Editing a minibinder against a DinB family protein

The target was a DinB family protein from an Acidobacteriota bacterium.

Target sequence: MTAIEVASGLRQTLESARAPLLAITGQAADQRPSRDKWSRKEILGHLIDSAANNHQRFVRLQQEEVLVLPGYQQEEWVQTQNYAASEWRDLVELWLAYNRHLTHVIRHTDASAARHVWKGPGGDVDLQYIIEDYLRHLRHHLEQIFAASA

Starting binder, 84 residues: SIREDKRAFARSRPETPEEWMAALRRFMRANAEELRAHLPGGKTVEEVLDEFARMPFAETLRVLHDILDGLGLNDAGPYGAGIN

Predicted structure:
Amino acid sequence: MTAIEVASGLRQTLESARAPLLAITGQAADQRPSRDKWSRKEILGHLIDSAANNHQRFVRLQQEEVLVLPGYQQEEWVQTQNYAASEWRDLVELWLAYNRHLTHVIRHTDASAARHVWKGPGGDVDLQYIIEDYLRHLRHHLEQIFAASA
Amino acid sequence: SIREDKRAFARSRPETPEEWMAALRRFMRANAEELRAHLPGGKTVEEVLDEFARMPFAETLRVLHDILDGLGLNDAGPYGAGIN
């Protein structure tokens, strides 16, 4: 997928998710399906952390051919952010607003940067992969949020 | 359990590709029976691991995602690489 195609897919995903996310009550968003699974707040919080970490990669890889930047400890980040104590609507509004901006950043990505690489702990991935994977991963977790209501 | 083992893999914090691959091998070998039905082309865990060692890392991640998705191990558990 091109950066423009990913940005279009992300915009459509955000537009489709807004009303269903806001329809989820704070009480429903607090519930964990089991002790070893995240609540909807924690899943959405993880998507906010994913936005923050990938935002760095989207921008820096357009400025650097090779990026050395750590990954992040996802479960520890969710706990440190204390998303479980946040208001559901506040998380939804932040996630929507931040991803609208990331949609803009992705859409305007210079094609010449597509092969710039992030040196991750498991190996190198290029900006093209990171942009494509961002949308896939985001959609995956939205499916978890909506399935958890079942 | 495979869910606990995936969490341990995600928390492994490898500093090199070799450490990441070793952590992946431990996870997949420990759970070979549960993974078997979800591996591409009816391959064994060892066949899949050999292919991962020869393919680009991004492709390894795509294949691994499909395997884990088929098992319903798609809660916030990343591939141990801190990418998502």

All structures and outcomes here were computed, so each statement about binding is a prediction rather than a measurement.

The first variant, A58V, was predicted to improve binding. In the binder's fourth helix, alanine had rested against the target's Y129, while valine reached both Y129 and V125. Its extra methyl groups probably covered more of this hydrophobic patch. A58V was carried into the working design.

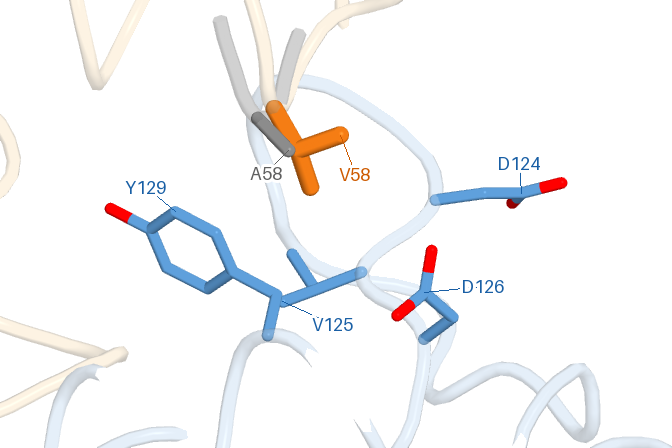
A58V near target D124, V125, D126 and Y129, with the old side chain gray, the new one orange and the target's residues blue. Throughout, dashed lines are the polar contacts of just the one model drawn; only those that persist from model to model count as bonds in the text.

With E15N and F57R, the modelled interaction got much weaker. Binder loop position 15 only grazed target P121 with either side chain. F57, in the fourth helix, had lain across target G122, G123 and V125. Arginine kept G123 and hydrogen-bonded to the G122 backbone, but lost V125. Glycines leave the backbone exposed for a flat ring to lie on, so a flexible, charged side chain was plausibly a poor substitute, although E15N may have contributed.

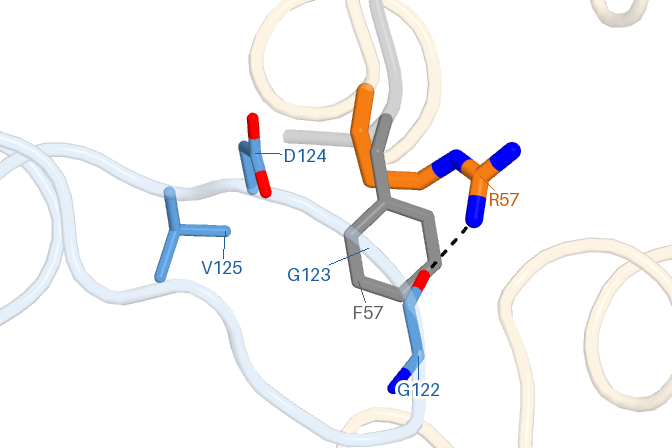
F57R beside target G122, G123, D124 and V125.

P14L and G80K together were expected to hurt badly. Loop position 14 stayed at the fringe of target P121. G80, in the binder's tail loop, had no stable contact, whereas lysine lay against target Y129 and formed a salt bridge with D133. Meanwhile, binder V58 lost target V125. That loss may have outweighed the new ion pair, or replacing proline and glycine may have disturbed the loops' shapes.

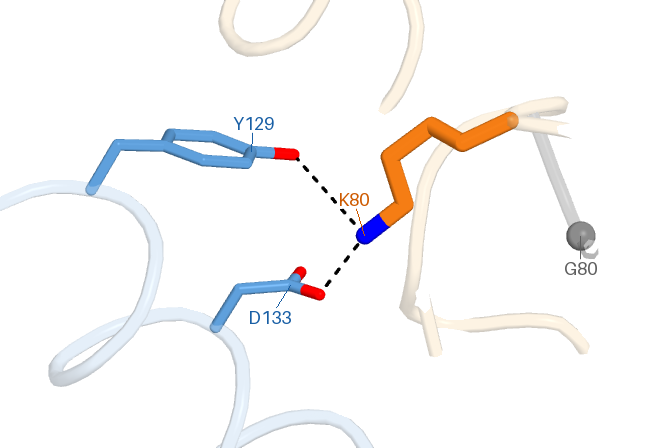
G80K with target Y129 and D133, the old binder overlaid on the new pose.

The next variant combined A81Y and I83Q in the tail and left predicted binding about the same. Position 81 traded a glancing contact with target Y72 for one with R136. I83 had nestled against target W118, V125 and Y129. Glutamine kept W118 and the backbone hydrogen bond to R57, but otherwise turned to G71, P121 and the Y72 backbone. The pose shifted, and new polar contacts may have offset the lost hydrophobic ones. Neither edit was kept.

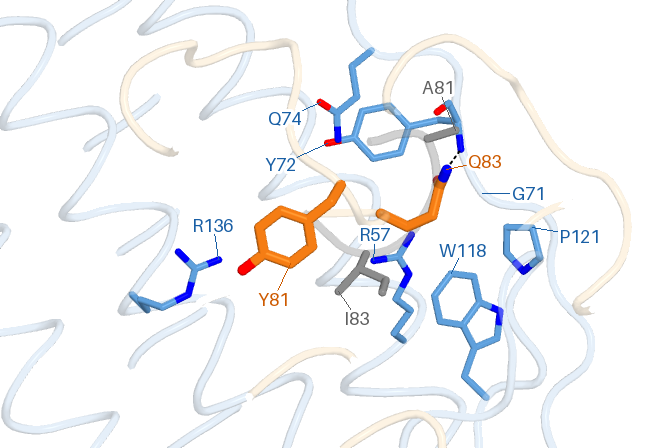
I83Q and A81Y among target R57, G71, Y72, Q74, W118, P121 and R136.

A variant with P14Y and F57L was far less likely to bind, by the model. Tyrosine, like proline, only brushed target P121. Leucine at 57 still touched target G122 and G123 but no longer reached V125, the same contact arginine had lost. This suggested that being hydrophobic was not enough there, though the loss of the binder's proline could also have mattered.

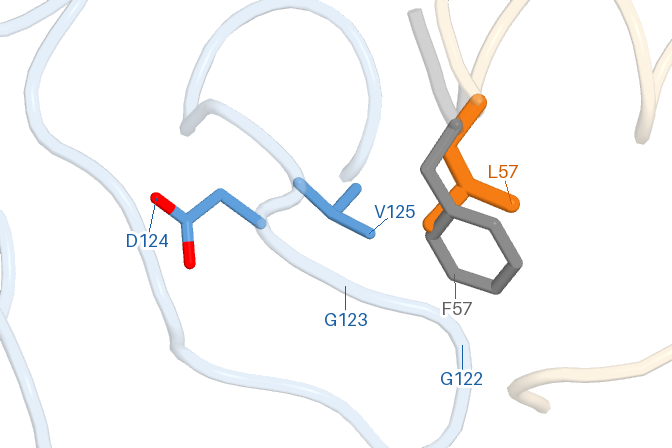
F57L next to target G122, G123, D124 and V125.

R11E with L61F was predicted to impair binding severely. R11, in the binder's first helix, had formed a salt bridge with target E75, and L61, in the fourth, had leaned on target Y129. The model could not place this variant reliably, so there were no new contacts to interpret. Glutamate might have repelled E75, and phenylalanine might have crowded the interface.

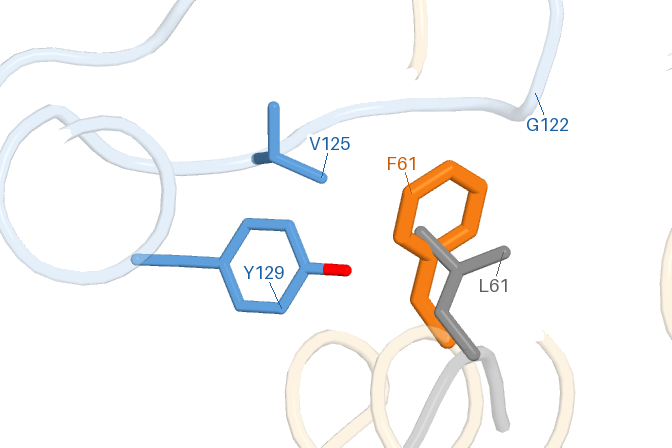
L61F with target G122, V125 and Y129.

M21F and R29E, both in the binder's second helix, were expected to help. Neither position touched the target consistently before or after, so the contacts did not explain the gain. Better internal packing or a more favorable overall charge were possibilities. Both edits joined the working design.

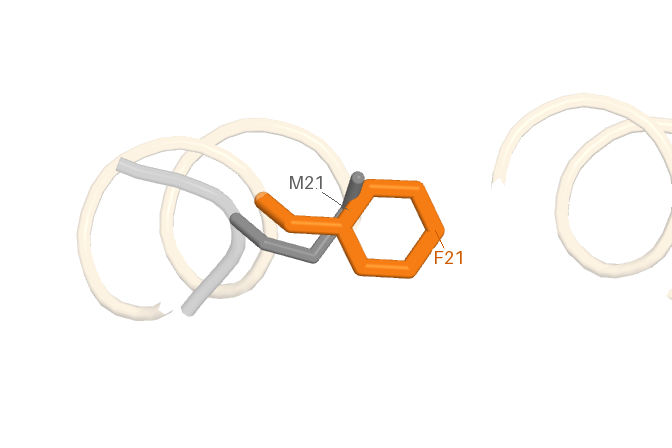
M21F, with no target residue near enough to be drawn.

The modelled interaction got stronger with V45L and A81I. Position 45, in the binder's third helix, stayed clear of the target, and position 81 gave up faint contacts with target W118, P121 and G122. The gains came elsewhere in the tail: binder D75 met target K37, the backbone of binder G80 hydrogen-bonded to target Q74, and binder I83 reached target I130. Binder L61, R62 and H65 lost contacts with target Y129, E132 and R136, respectively. The larger side chains may have reseated the tail indirectly. Both were carried forward, and in this working design binder F21 also touched target G122.

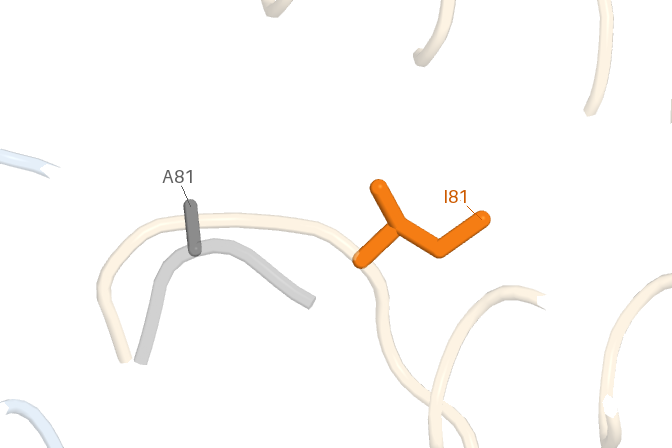
A81I, with the old binder overlaid on the new pose and no target residue close enough to show.

F57V, tested alone, was predicted to impair binding. Phenylalanine had by then spanned target P121, G122, G123 and V125, while valine touched only the two glycines. Binder F21 also came away from target G122. This isolated the value of F57, and since all three replacements lost V125, the ring's breadth and reach were the likely reason.

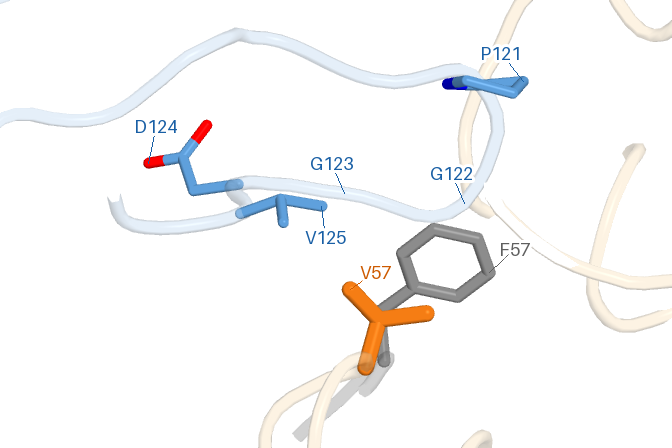
F57V against target P121, G122, G123, D124 and V125.

Pairing V58A with Y79F made the binder less likely to bind, by the model. Alanine kept target Y129 but gave up V125, undoing the earlier gain in contact. In the tail, Y79 had rested on target E75, whereas phenylalanine only skimmed D36, Q74 and E75. The hydroxyl may have suited that polar surface, but the reversal at 58 could have explained the decline by itself.

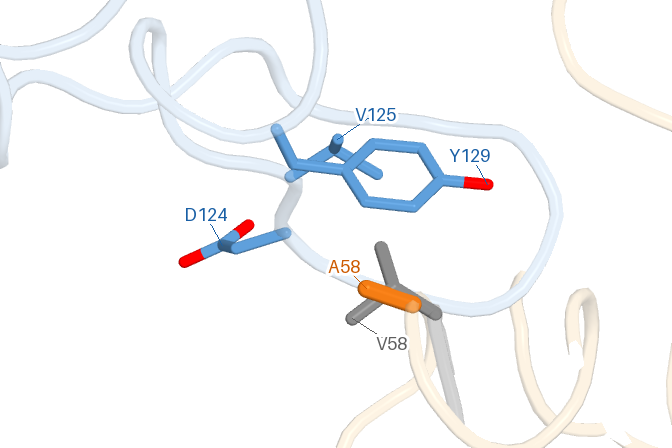
V58A beside target D124, V125 and Y129.

F21M and P78M were expected to hurt. Methionine at 21 lost the contact with target G122. P78 had sat against target W38 and E75, and its replacement hardly met W38. The tail also lost the backbone hydrogen bonds from binder A76 to target W38 and from binder G80 to target Q74. Proline's rigid ring may have held this stretch in shape, although the two edits could not be separated.

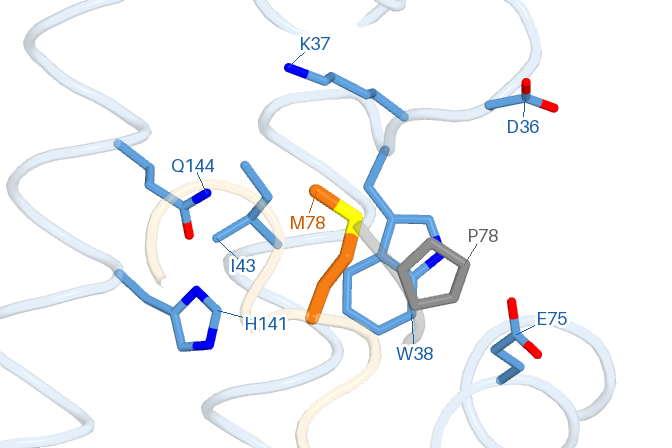
P78M among target D36, K37, W38, I43, E75, H141 and Q144.

For R7E with R62M, predicted binding fell sharply. R7, in the binder's first helix, had made a salt bridge with target E75, and glutamate found no lasting partner. Methionine at 62, in the fourth helix, settled onto target Y129, which arginine had only grazed. Farther off, binder N84 lost its packing with target H46 and Y72. Putting a negative charge near an acidic patch was the more obvious suspect.

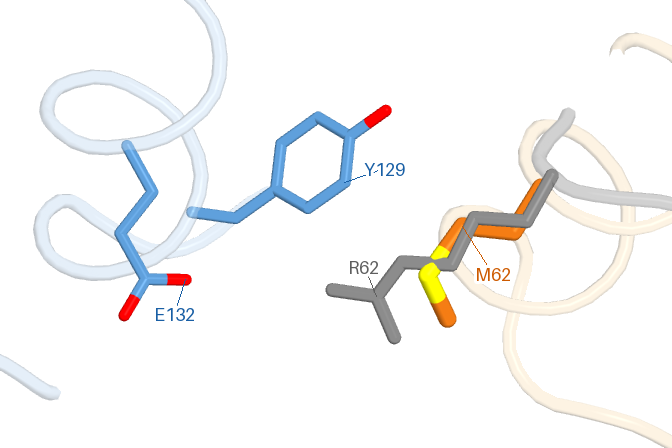
R62M near target Y129 and E132.

Reverting two positions with F21M and V58A made the modelled interaction much weaker. Position 21 lost target G122, position 58 lost target V125, and binder I83 slipped off V125 as well. Binder L61 and H65 regained contacts with target Y129 and R136, apparently without compensating. The size of the drop suggested that both larger side chains helped to cover the target's P121 to V125 stretch.

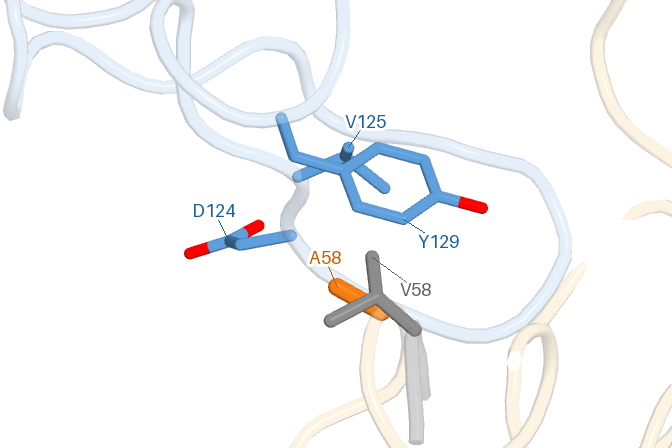
V58A with target D124, V125 and Y129.

R7M together with D75G was predicted to impair binding greatly. Methionine still touched target E75 but could not form a salt bridge, and binder R11 lost its bridge to E75 too. Binder D75 had paired with target K37 and hydrogen-bonded through its backbone to target Q144, while glycine retained only a faint touch on Q144. Losing charge pairs at two sites, perhaps with a floppier tail, was a plausible cause.

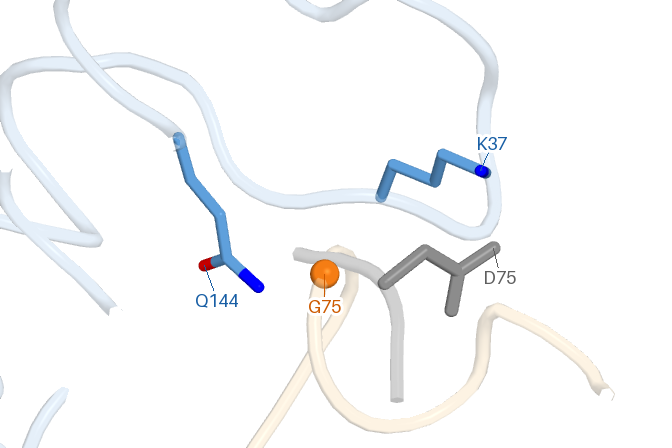
D75G alongside target K37 and Q144.

R7K alone was expected to make little difference. Lysine formed a salt bridge with target D36 in place of E75, while binder A76 lost its contacts with target W38 and I43. Set beside the glutamate and methionine variants, this suggested that a positive charge at position 7 mattered more than its exact partner. The working design kept arginine.

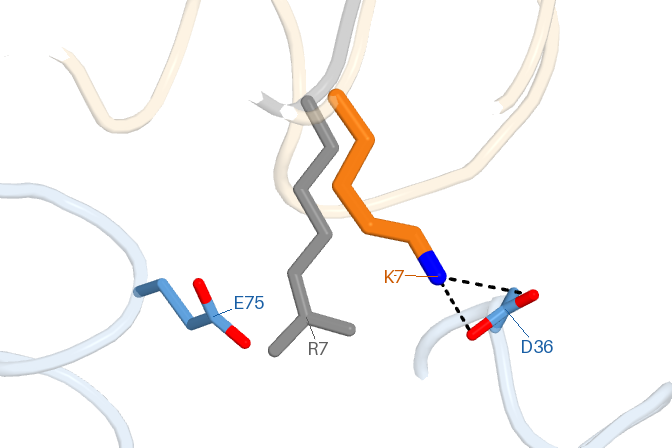
R7K with target D36 and E75.

With P78Q and I83V, the binder was less likely to bind, by the model. Glutamine hydrogen-bonded to the backbones of target D36 and W38 and lay against K37 and W38, but lost E75, and binder D75 lost its salt bridge to target K37. Valine kept target W118, V125 and Y129 but fell short of I130. The glutamine variant at 83 had already suggested some tolerance there, so losing proline again may have counted for more, though neither edit was tested alone.

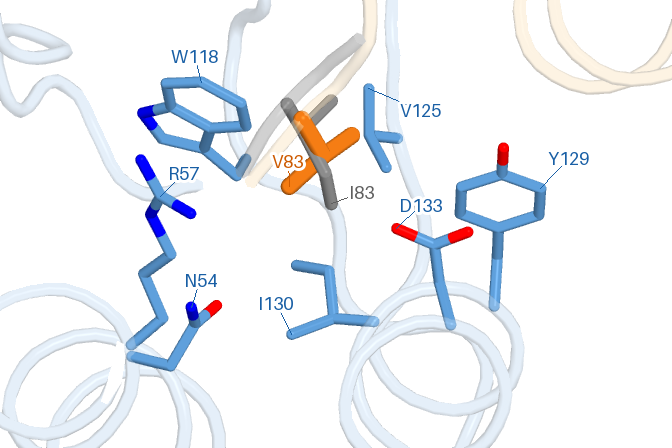
I83V among target N54, R57, W118, V125, Y129, I130 and D133.

The best design overall carried M21F, R29E, V45L, A58V and A81I. It was predicted to bind far better than the starting binder, with a confidently modelled interface.

Final sequence: SIREDKRAFARSRPETPEEWFAALRRFMEANAEELRAHLPGGKTLEEVLDEFARMPFVETLRVLHDILDGLGLNDAGPYGIGIN

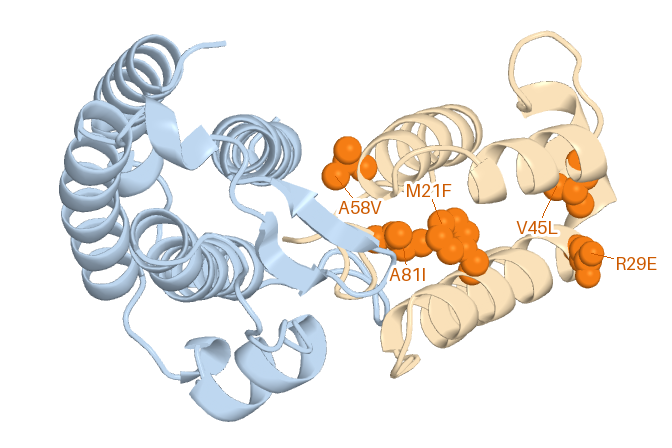
The whole final complex, with the target pale blue, the binder pale orange and side chains that differ from the start as orange spheres.

For this target, the predictions favored broad hydrophobic coverage from P121 to V125 and on to Y129. The clearest evidence was for an aromatic ring at binder position 57 and valine over alanine at 58, with P17, W20 and F21 also covering target G122. They favored positive side chains at binder 7 and 11 facing the target's acidic E75 region, where binder R13 also paired with target E76, and an acidic side chain at binder 75 facing target K37. Most of that charge evidence came from paired edits.

In the tail, the favored design had P78 on target W38, Y79 on target E75 and I83 against target W118, V125, Y129 and I130. Backbone hydrogen bonds anchored it, including those from binder N84 to target S50, N54 and Y72. The predictions argued against shrinking positions 57 or 58 and against removing the charge pairs and, less directly, against replacing the loop prolines or G80. A new salt bridge or hydrogen bond did not reliably improve predicted binding when existing packing was lost along the way.